Side-chain preferences of a minibinder against thiamine biosynthesis protein ThiS

The site on the thiamine biosynthesis protein ThiS posed a problem of mixed chemistry. Its strands and loops presented hydrophobic side chains next to charged ones, so a binder had to cover nonpolar surface without leaving polar groups deprived of both water and a partner. All structures and binding outcomes described here were computed rather than measured.

Target sequence: MLTDMTLQINGQTRSFPEPVPSTLDQVLLELGMKADRIAVERNGEIVPRTQWSETAVQSGDRLEVVHFVGGGSSASS

Starting binder sequence: QEKLKEFEYSPELQEVVRELKKLMGVIFGDDDGELKELAEDLLNAIVNTDSPEMKRKYFRFLRKLFEQILKEKGVSSEEIYKLMRKLARIIFRQ

Folding the sequences together gives this model.
Amino acid sequence: MLTDMTLQINGQTRSFPEPVPSTLDQVLLELGMKADRIAVERNGEIVPRTQWSETAVQSGDRLEVVHFVGGGSSASS
Amino acid sequence: QEKLKEFEYSPELQEVVRELKKLMGVIFGDDDGELKELAEDLLNAIVNTDSPEMKRKYFRFLRKLFEQILKEKGVSSEEIYKLMRKLARIIFRQ
Repeated sequence: MLTDMTLQINGQTRSFPEPVPSTLDQVLLELGMKADRIAVERNGEIVPRTQWSETAVQSGDRLEVVHFVGGGSSASS
Repeated sequence: QEKLKEFEYSPELQEVVRELKKLMGVIFGDDDGELKELAEDLLNAIVNTDSPEMKRKYFRFLRKLFEQILKEKGVSSEEIYKLMRKLARIIFRQ
């Protein structure tokens, strides 16, 4: 039996097998969220991007993650 | 902002957005630049997205961010909460 980490992400339970992510930036990488702007809330608190690598995650944590497009007017089309 | 602003929101919405951005300049200090930028991005996203579901998520994030910064600074701002309620009425009008 592997020891999984279980998080609630955007209202859905997600399991992470070993090697489990230990910080918020590692969780976001596992979710494929490495490109564009995102906002992250952990257990009711907004976590700024500069603190993601220092923010520990634990099994049972609740994350809300949104991806948004900031910066406006330069569309490719 | 050509394609992203194809239909105009009301002058009422534009005024609320302007007032919120003004207040952001007051409550976010020099050390809060990343959080201020995030708040501005969230507000712009609320205005510019077409998805009601995404508008609700962005709005919730923005409200939480204001609550968090005001708590950290040990102050309150009824004006910000009043404007957020007004924004909600306009954006989620029934």

The 94-residue binder met the target through its second and third helices. Each mutant was made from the running best and compared with it, and every mutation was in the binder.

1. The first mutant carried tryptophan in place of Ala45 on helix 2 and arginine in place of Lys57 on helix 3. The alanine had grazed target Phe68, and the lysine had rested on target Val66. The pair was a predicted gain for binding and became the running best. Trp45 spread over target Arg37, Ile38, Val66, His67 and Phe68, while Arg57 kept the valine contact and added a hydrogen bond to target Asn10 and a salt bridge to target Glu64. Either the added burial or the new polar pairing could have been responsible.

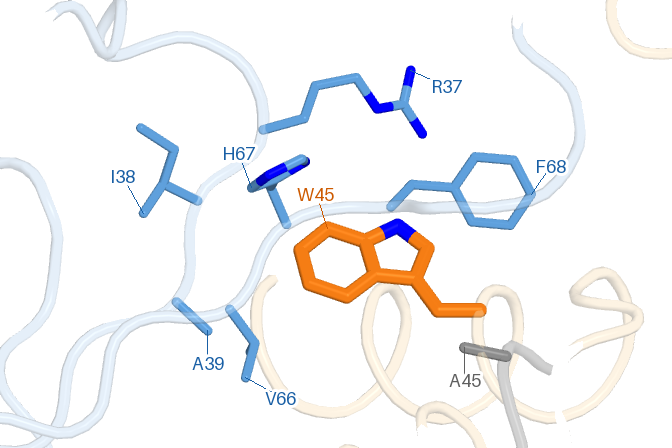
Tryptophan (orange) in place of Ala45 (gray), with target residues including Arg37, Val66 and Phe68 in blue. These views use one predicted model apiece and draw its polar contacts as dashes; the discussion ignores those that don't recur across predictions.

2. Serine was put in place of Trp45, whose ring had covered the target around Arg37 and Phe68. Relative to the running best, this mutant was predicted to bind better, and it was carried forward. The binder shifted, and Ser45 lay against target Val69 and hydrogen-bonded to its backbone. Binder Glu34 recovered backbone hydrogen bonds to target Arg49 and Thr50 that the first mutant had lost, while binder Asn48, Thr49 and Met54 gave up contacts. A small polar residue probably let helix 2 settle more favorably than the bulky indole had.

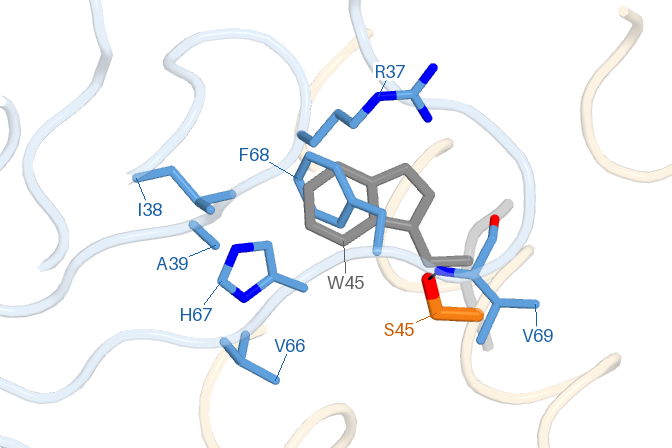
Serine in place of Trp45, near target Arg37, Phe68 and Val69.

3. Helix 2 received aspartate in place of Glu34 and glutamate in place of Asn48. Glu34 had touched target Pro48 and hydrogen-bonded to target Arg49 and Thr50, whereas Asn48 had only brushed target Val69. In the prediction, this mutant bound about as tightly as the running best, which was retained. Asp34 lost the backbone hydrogen bonds but still bonded to the side chain of target Thr50, and Glu48 leaned on target Val69. The shorter acid appeared adequate, although the mutations could have offset each other.

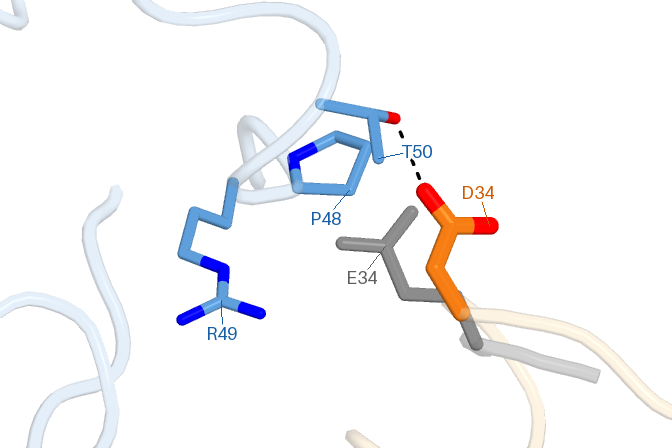
Aspartate in place of Glu34, beside target Pro48, Arg49 and Thr50.

4. Methionine was tried in place of Phe61, which had reached from helix 3 to target Ala39, Val40, Glu41, Ile46, Glu64, Val65 and Val66. The mutation made little difference to computed binding and was not kept. Met61 held these contacts except for target Glu64 and Val65, while binder Met54 reached target Val66 and binder Arg60 paired with target Glu41. A flexible hydrophobic chain seemed able to stand in for the ring against the target strands.

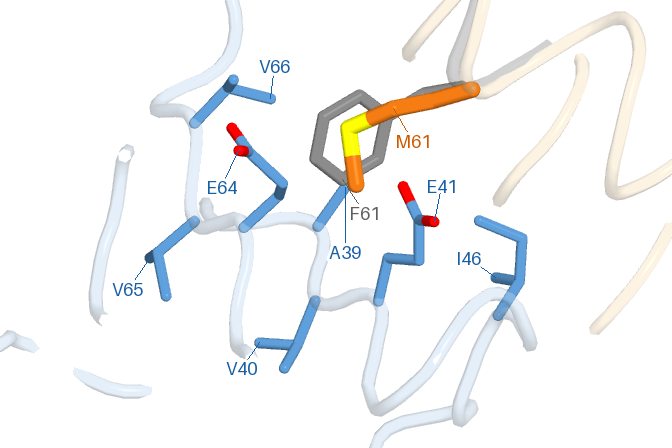
Methionine in place of Phe61, among target Ala39, Val40, Ile46 and Val66.

5. This mutant had valine in place of Glu37 and proline in place of Ser45, both on helix 2. Glu37 had made no lasting target contact, while Ser45 had bonded to the backbone of target Val69. Predicted binding went down sharply, and the mutant was discarded. Neither new residue engaged the target steadily, the binder moved, and binder Glu34 and Tyr58 lost backbone hydrogen bonds to target Arg49 and His67, respectively. Proline, which lacks a hydroxyl and distorts helices, was the likelier cause, but it was not tested alone.

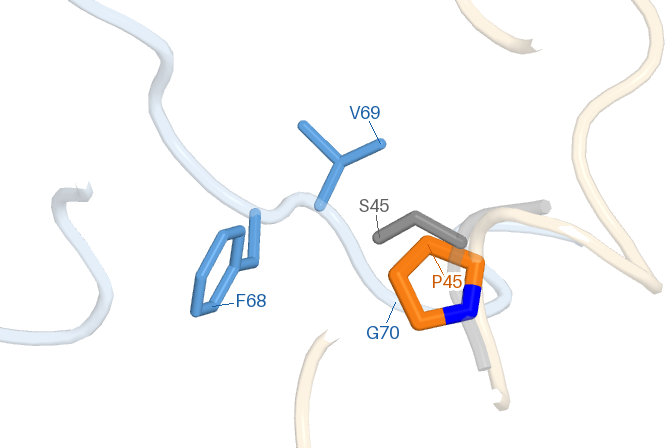
Proline in place of Ser45, near target Phe68, Val69 and Gly70.

6. Arginine in place of Glu34 was combined with valine in place of Tyr58. Glu34 had bonded to target Arg49 and Thr50, and Tyr58, on helix 3, had lain against target Val66 and Val69 while hydrogen-bonding to the backbone of target His67. The combination was a large loss for modelled binding and was dropped. Arg34 touched target Thr50 without hydrogen bonding, and Val58 scarcely reached target Phe68. A positive charge near target Arg49, the removal of the tyrosine ring and hydroxyl, or both may have been to blame.

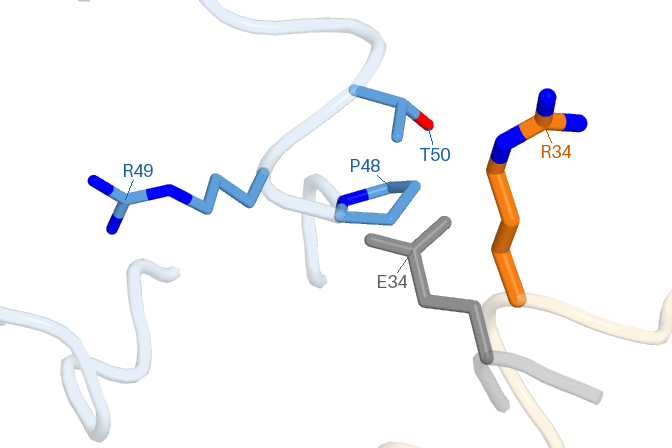
Arginine in place of Glu34, beside target Pro48, Arg49 and Thr50.

7. Leucine was put in place of Gln68, a helix 3 residue that had contacted target Glu45 and Ile46 and hydrogen-bonded to the latter's backbone. Relative to the running best, the mutant was expected to bind worse, and it was set aside. Leu68 only skimmed target Ile46, and binder Leu65 lost contact with that residue. The likely reason was that a hydrocarbon side chain could not replace the amide as a partner for the backbone.

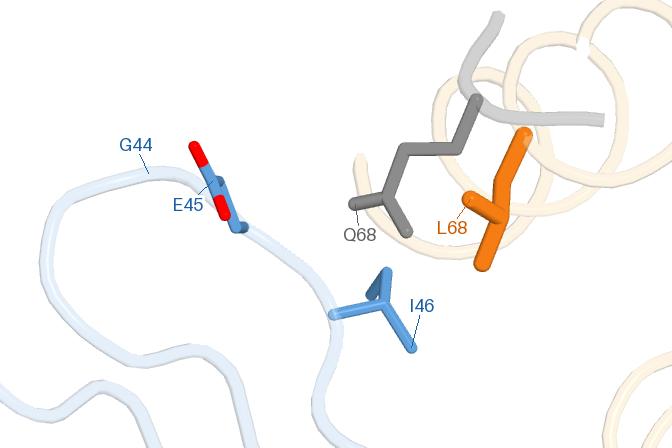
Leucine in place of Gln68, near target Gly44, Glu45 and Ile46.

8. Isoleucine was then tried in place of Gln68, again replacing the amide that had bonded to the backbone of target Ile46. This mutant was predicted to bind the target more loosely, so glutamine stayed. Ile68 found no stable contact, and binder Lys64 came away from target Ile46. Together with the leucine result, this suggested that the target loop was better served here by hydrogen bonding than by added hydrophobicity.

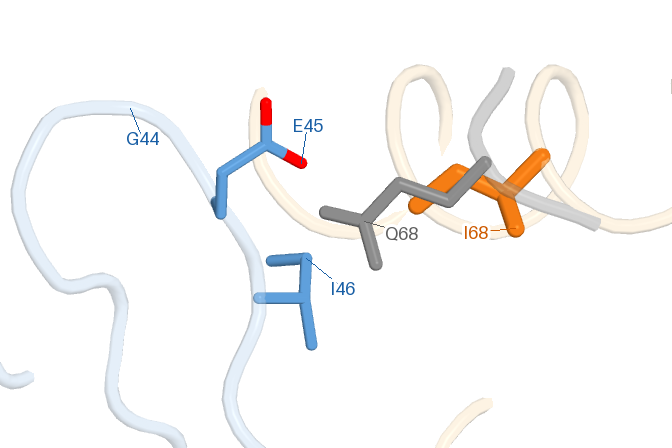
Isoleucine in place of Gln68, near target Gly44, Glu45 and Ile46.

9. Asparagine in place of Asp41 accompanied methionine in place of Phe61. Asp41, on helix 2, had rested against target Phe68, and Phe61 had covered the target strands. The pair made predicted binding essentially no different and was not adopted. Asn41 kept the contact with target Phe68, and Met61 occupied most of the ring's former site. Asp41 had no salt bridge in this running best, which may explain why removing its charge was tolerated.

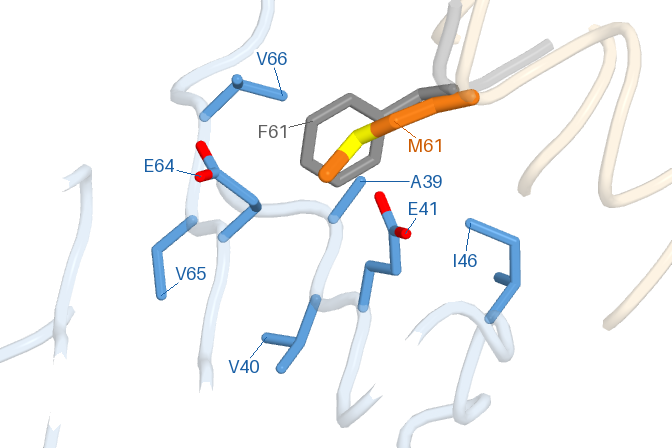
Methionine in place of Phe61, with target Ala39, Ile46, Glu64 and Val66.

10. This mutant carried aspartate in place of Ser45 and leucine in place of Tyr58, residues that had bonded to the backbone of target Val69 and His67, respectively. Computed binding fell steeply, and the running best stood. Asp45 hydrogen-bonded to the backbone of target Val69 and Gly70, but Leu58 retained only target Val66, and binder Arg57 lost its salt bridge to target Glu64. The new contacts on helix 2 therefore did not signal a better design. Both mutants lacking Tyr58 fared much worse, which implicated the tyrosine without isolating it.

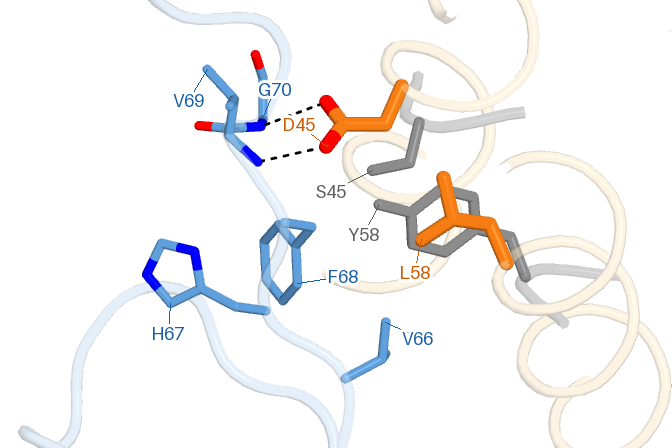
Aspartate in place of Ser45 and leucine in place of Tyr58, along target Val66 to Gly70.

11. Isoleucine in place of Leu38 on helix 2 was paired with tyrosine in place of Phe59 on helix 3. Leu38 had touched target Ala39 and Phe68, while Phe59 had no regular target partner. The pair was a gain for predicted binding and became the running best. Ile38 lay against target Pro48 instead, and Tyr59 made no steady contact. Binder Asp41 regained the starting design's salt bridge to target Arg37, although binder Phe61 and Gln68 lost some packing. The β-branched isoleucine may have adjusted the fit of helix 2, but an indirect effect of the tyrosine could not be excluded.

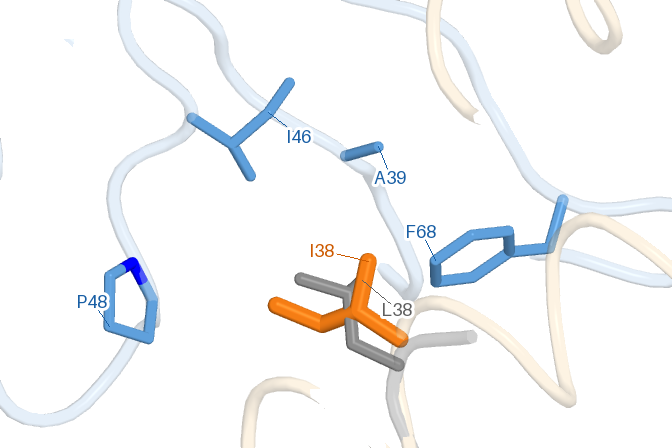
Isoleucine in place of Leu38, with target Ala39, Ile46, Pro48 and Phe68.

12. Tyrosine was put in place of Asp41, and arginine in place of Lys64 on helix 3. The old residues had formed salt bridges with target Arg37 and Glu41, respectively. Relative to the running best, the mutant was modelled as binding worse and was rejected. Tyr41 touched target Arg37 and Phe68 but offered no complementary charge. Arg64 kept the bridge to target Glu41 yet approached target Arg62. The lost ion pair and the repulsion between arginines were both plausible costs.

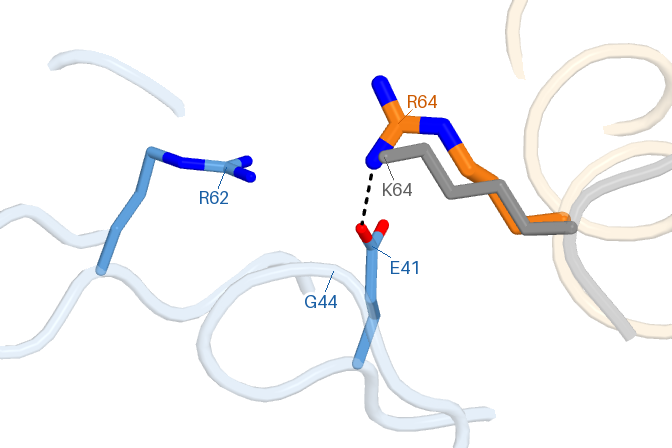
Arginine in place of Lys64, near target Glu41, Gly44 and Arg62.

13. The same partners of target Arg37 and Glu41 were changed again, with threonine in place of Asp41 and histidine in place of Lys64. This mutant was predicted to bind far more loosely and was not kept. Thr41 contacted only target Phe68, and His64 made a hydrogen bond to target Glu41 instead of a salt bridge. The loss of charge pairing on both helices probably explained the size of the decline, though the share of each was unknown.

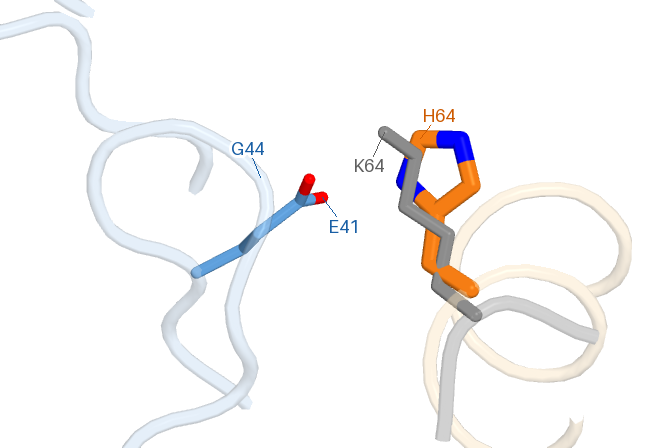
Histidine in place of Lys64, near target Glu41 and Gly44.

14. Lysine was tried in place of Leu42, a helix 2 residue that had sat against target Phe68. This single mutation made predicted binding much weaker, and leucine was retained. The mutant could not be placed reliably on the target, so its contacts offered no explanation. A reasonable inference was that a charged amine was costly to bury where leucine had met the aromatic ring.

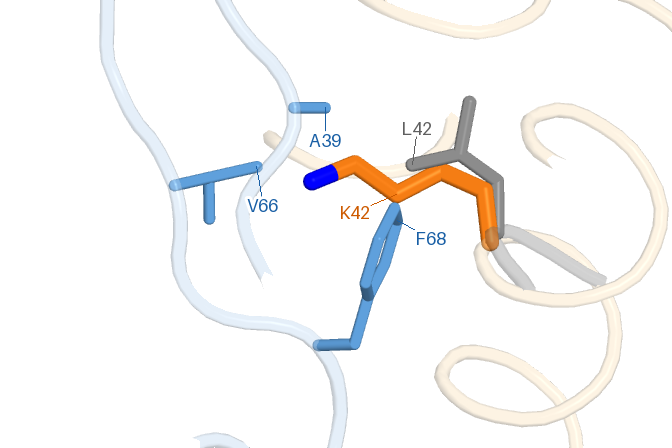
Lysine in place of Leu42, overlaid on the earlier design's pose, with target Ala39, Val66 and Phe68.

15. Glutamate in place of Arg18 was combined with methionine in place of Phe61. Arg18, on helix 1, had made no persistent target contact, while Phe61 had covered the patch around target Ala39, Ile46 and Val66. Expected binding stayed about where it was, and the running best was unchanged. Glu18 also lacked a steady partner, and Met61 again filled much of the patch, suggesting that nonpolar bulk mattered there more than aromaticity.

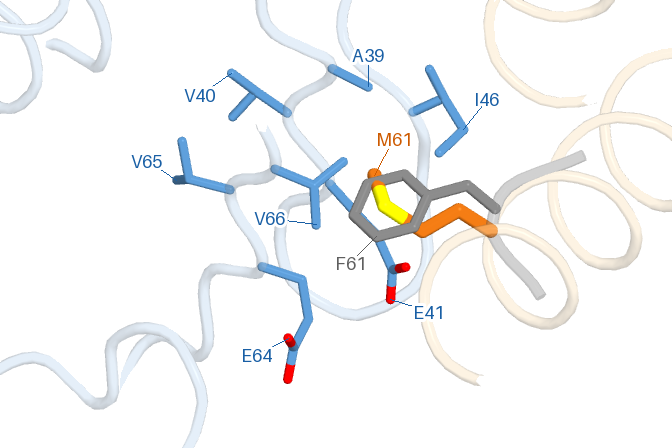
Methionine in place of Phe61, with target Ala39, Glu41, Ile46 and Val66.

16. This mutant had arginine in place of Lys3 and aspartate in place of Glu34. Lys3, in a loop, had no steady target contact, whereas Glu34 had engaged target Pro48, Arg49 and Thr50. The pair was roughly binding-neutral in the prediction and was not carried forward. Arg3 gained no stable partner. Asp34 lost the backbone hydrogen bonds but still touched target Pro48 and bonded to target Thr50, which again appeared sufficient.

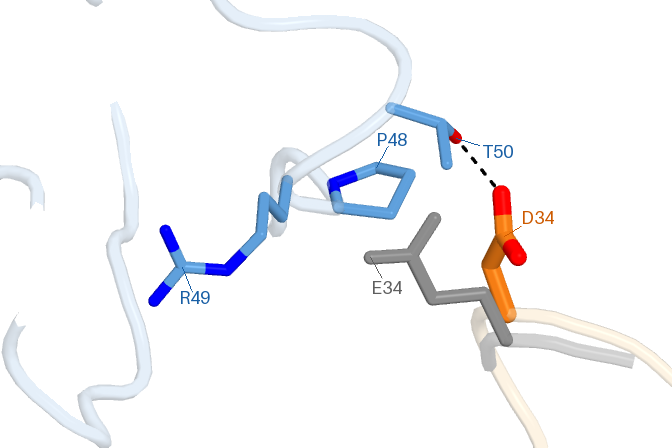
Aspartate in place of Glu34, with target Pro48, Arg49 and Thr50.

The best design overall was mutant 11, which was predicted to bind far better than the starting binder and had a confidently modelled interface. It carried isoleucine in place of Leu38, serine in place of Ala45, arginine in place of Lys57 and tyrosine in place of Phe59.

Final binder sequence: QEKLKEFEYSPELQEVVRELKKLMGVIFGDDDGELKEIAEDLLNSIVNTDSPEMKRRYYRFLRKLFEQILKEKGVSSEEIYKLMRKLARIIFRQ

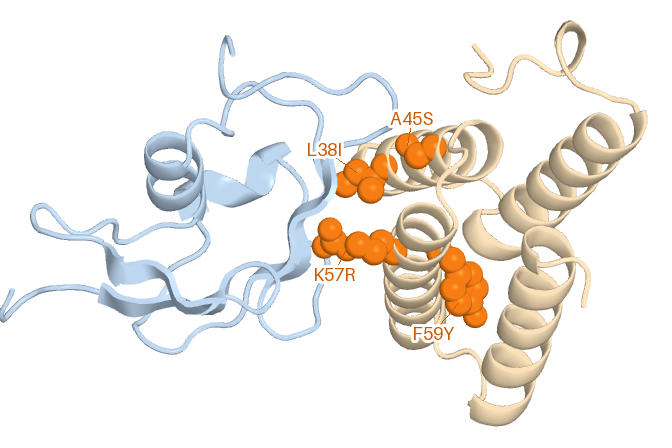
The final complex, with the target in pale blue, the binder in pale orange and the side chains that differ from the start as orange spheres.

Taken together, the predictions favored a hydrophobic center flanked by specific polar partners. In the center, binder Leu42 met target Phe68, phenylalanine or methionine at binder position 61 covered the target strands, binder Leu35 and Ile38 lay against target Pro48, and binder Leu65 met target Ile46. Around it, the small Ser45, the aromatic Tyr58 and the amide of Gln68 on the binder hydrogen-bonded to the target backbone. Binder Asp41, Arg57 and Lys64 complemented the charges of target Arg37, Glu64 and Glu41, respectively, and either acid at binder position 34 suited target Thr50.

Single mutations argued against lysine at binder position 42, aliphatic residues at 68, and tryptophan rather than serine at 45. Less certainly, because the mutations came in pairs, the predictions also disfavored proline or aspartate at 45, arginine at 34, smaller aliphatic residues at 58, and disturbance of the charge pairing at 41 and 64.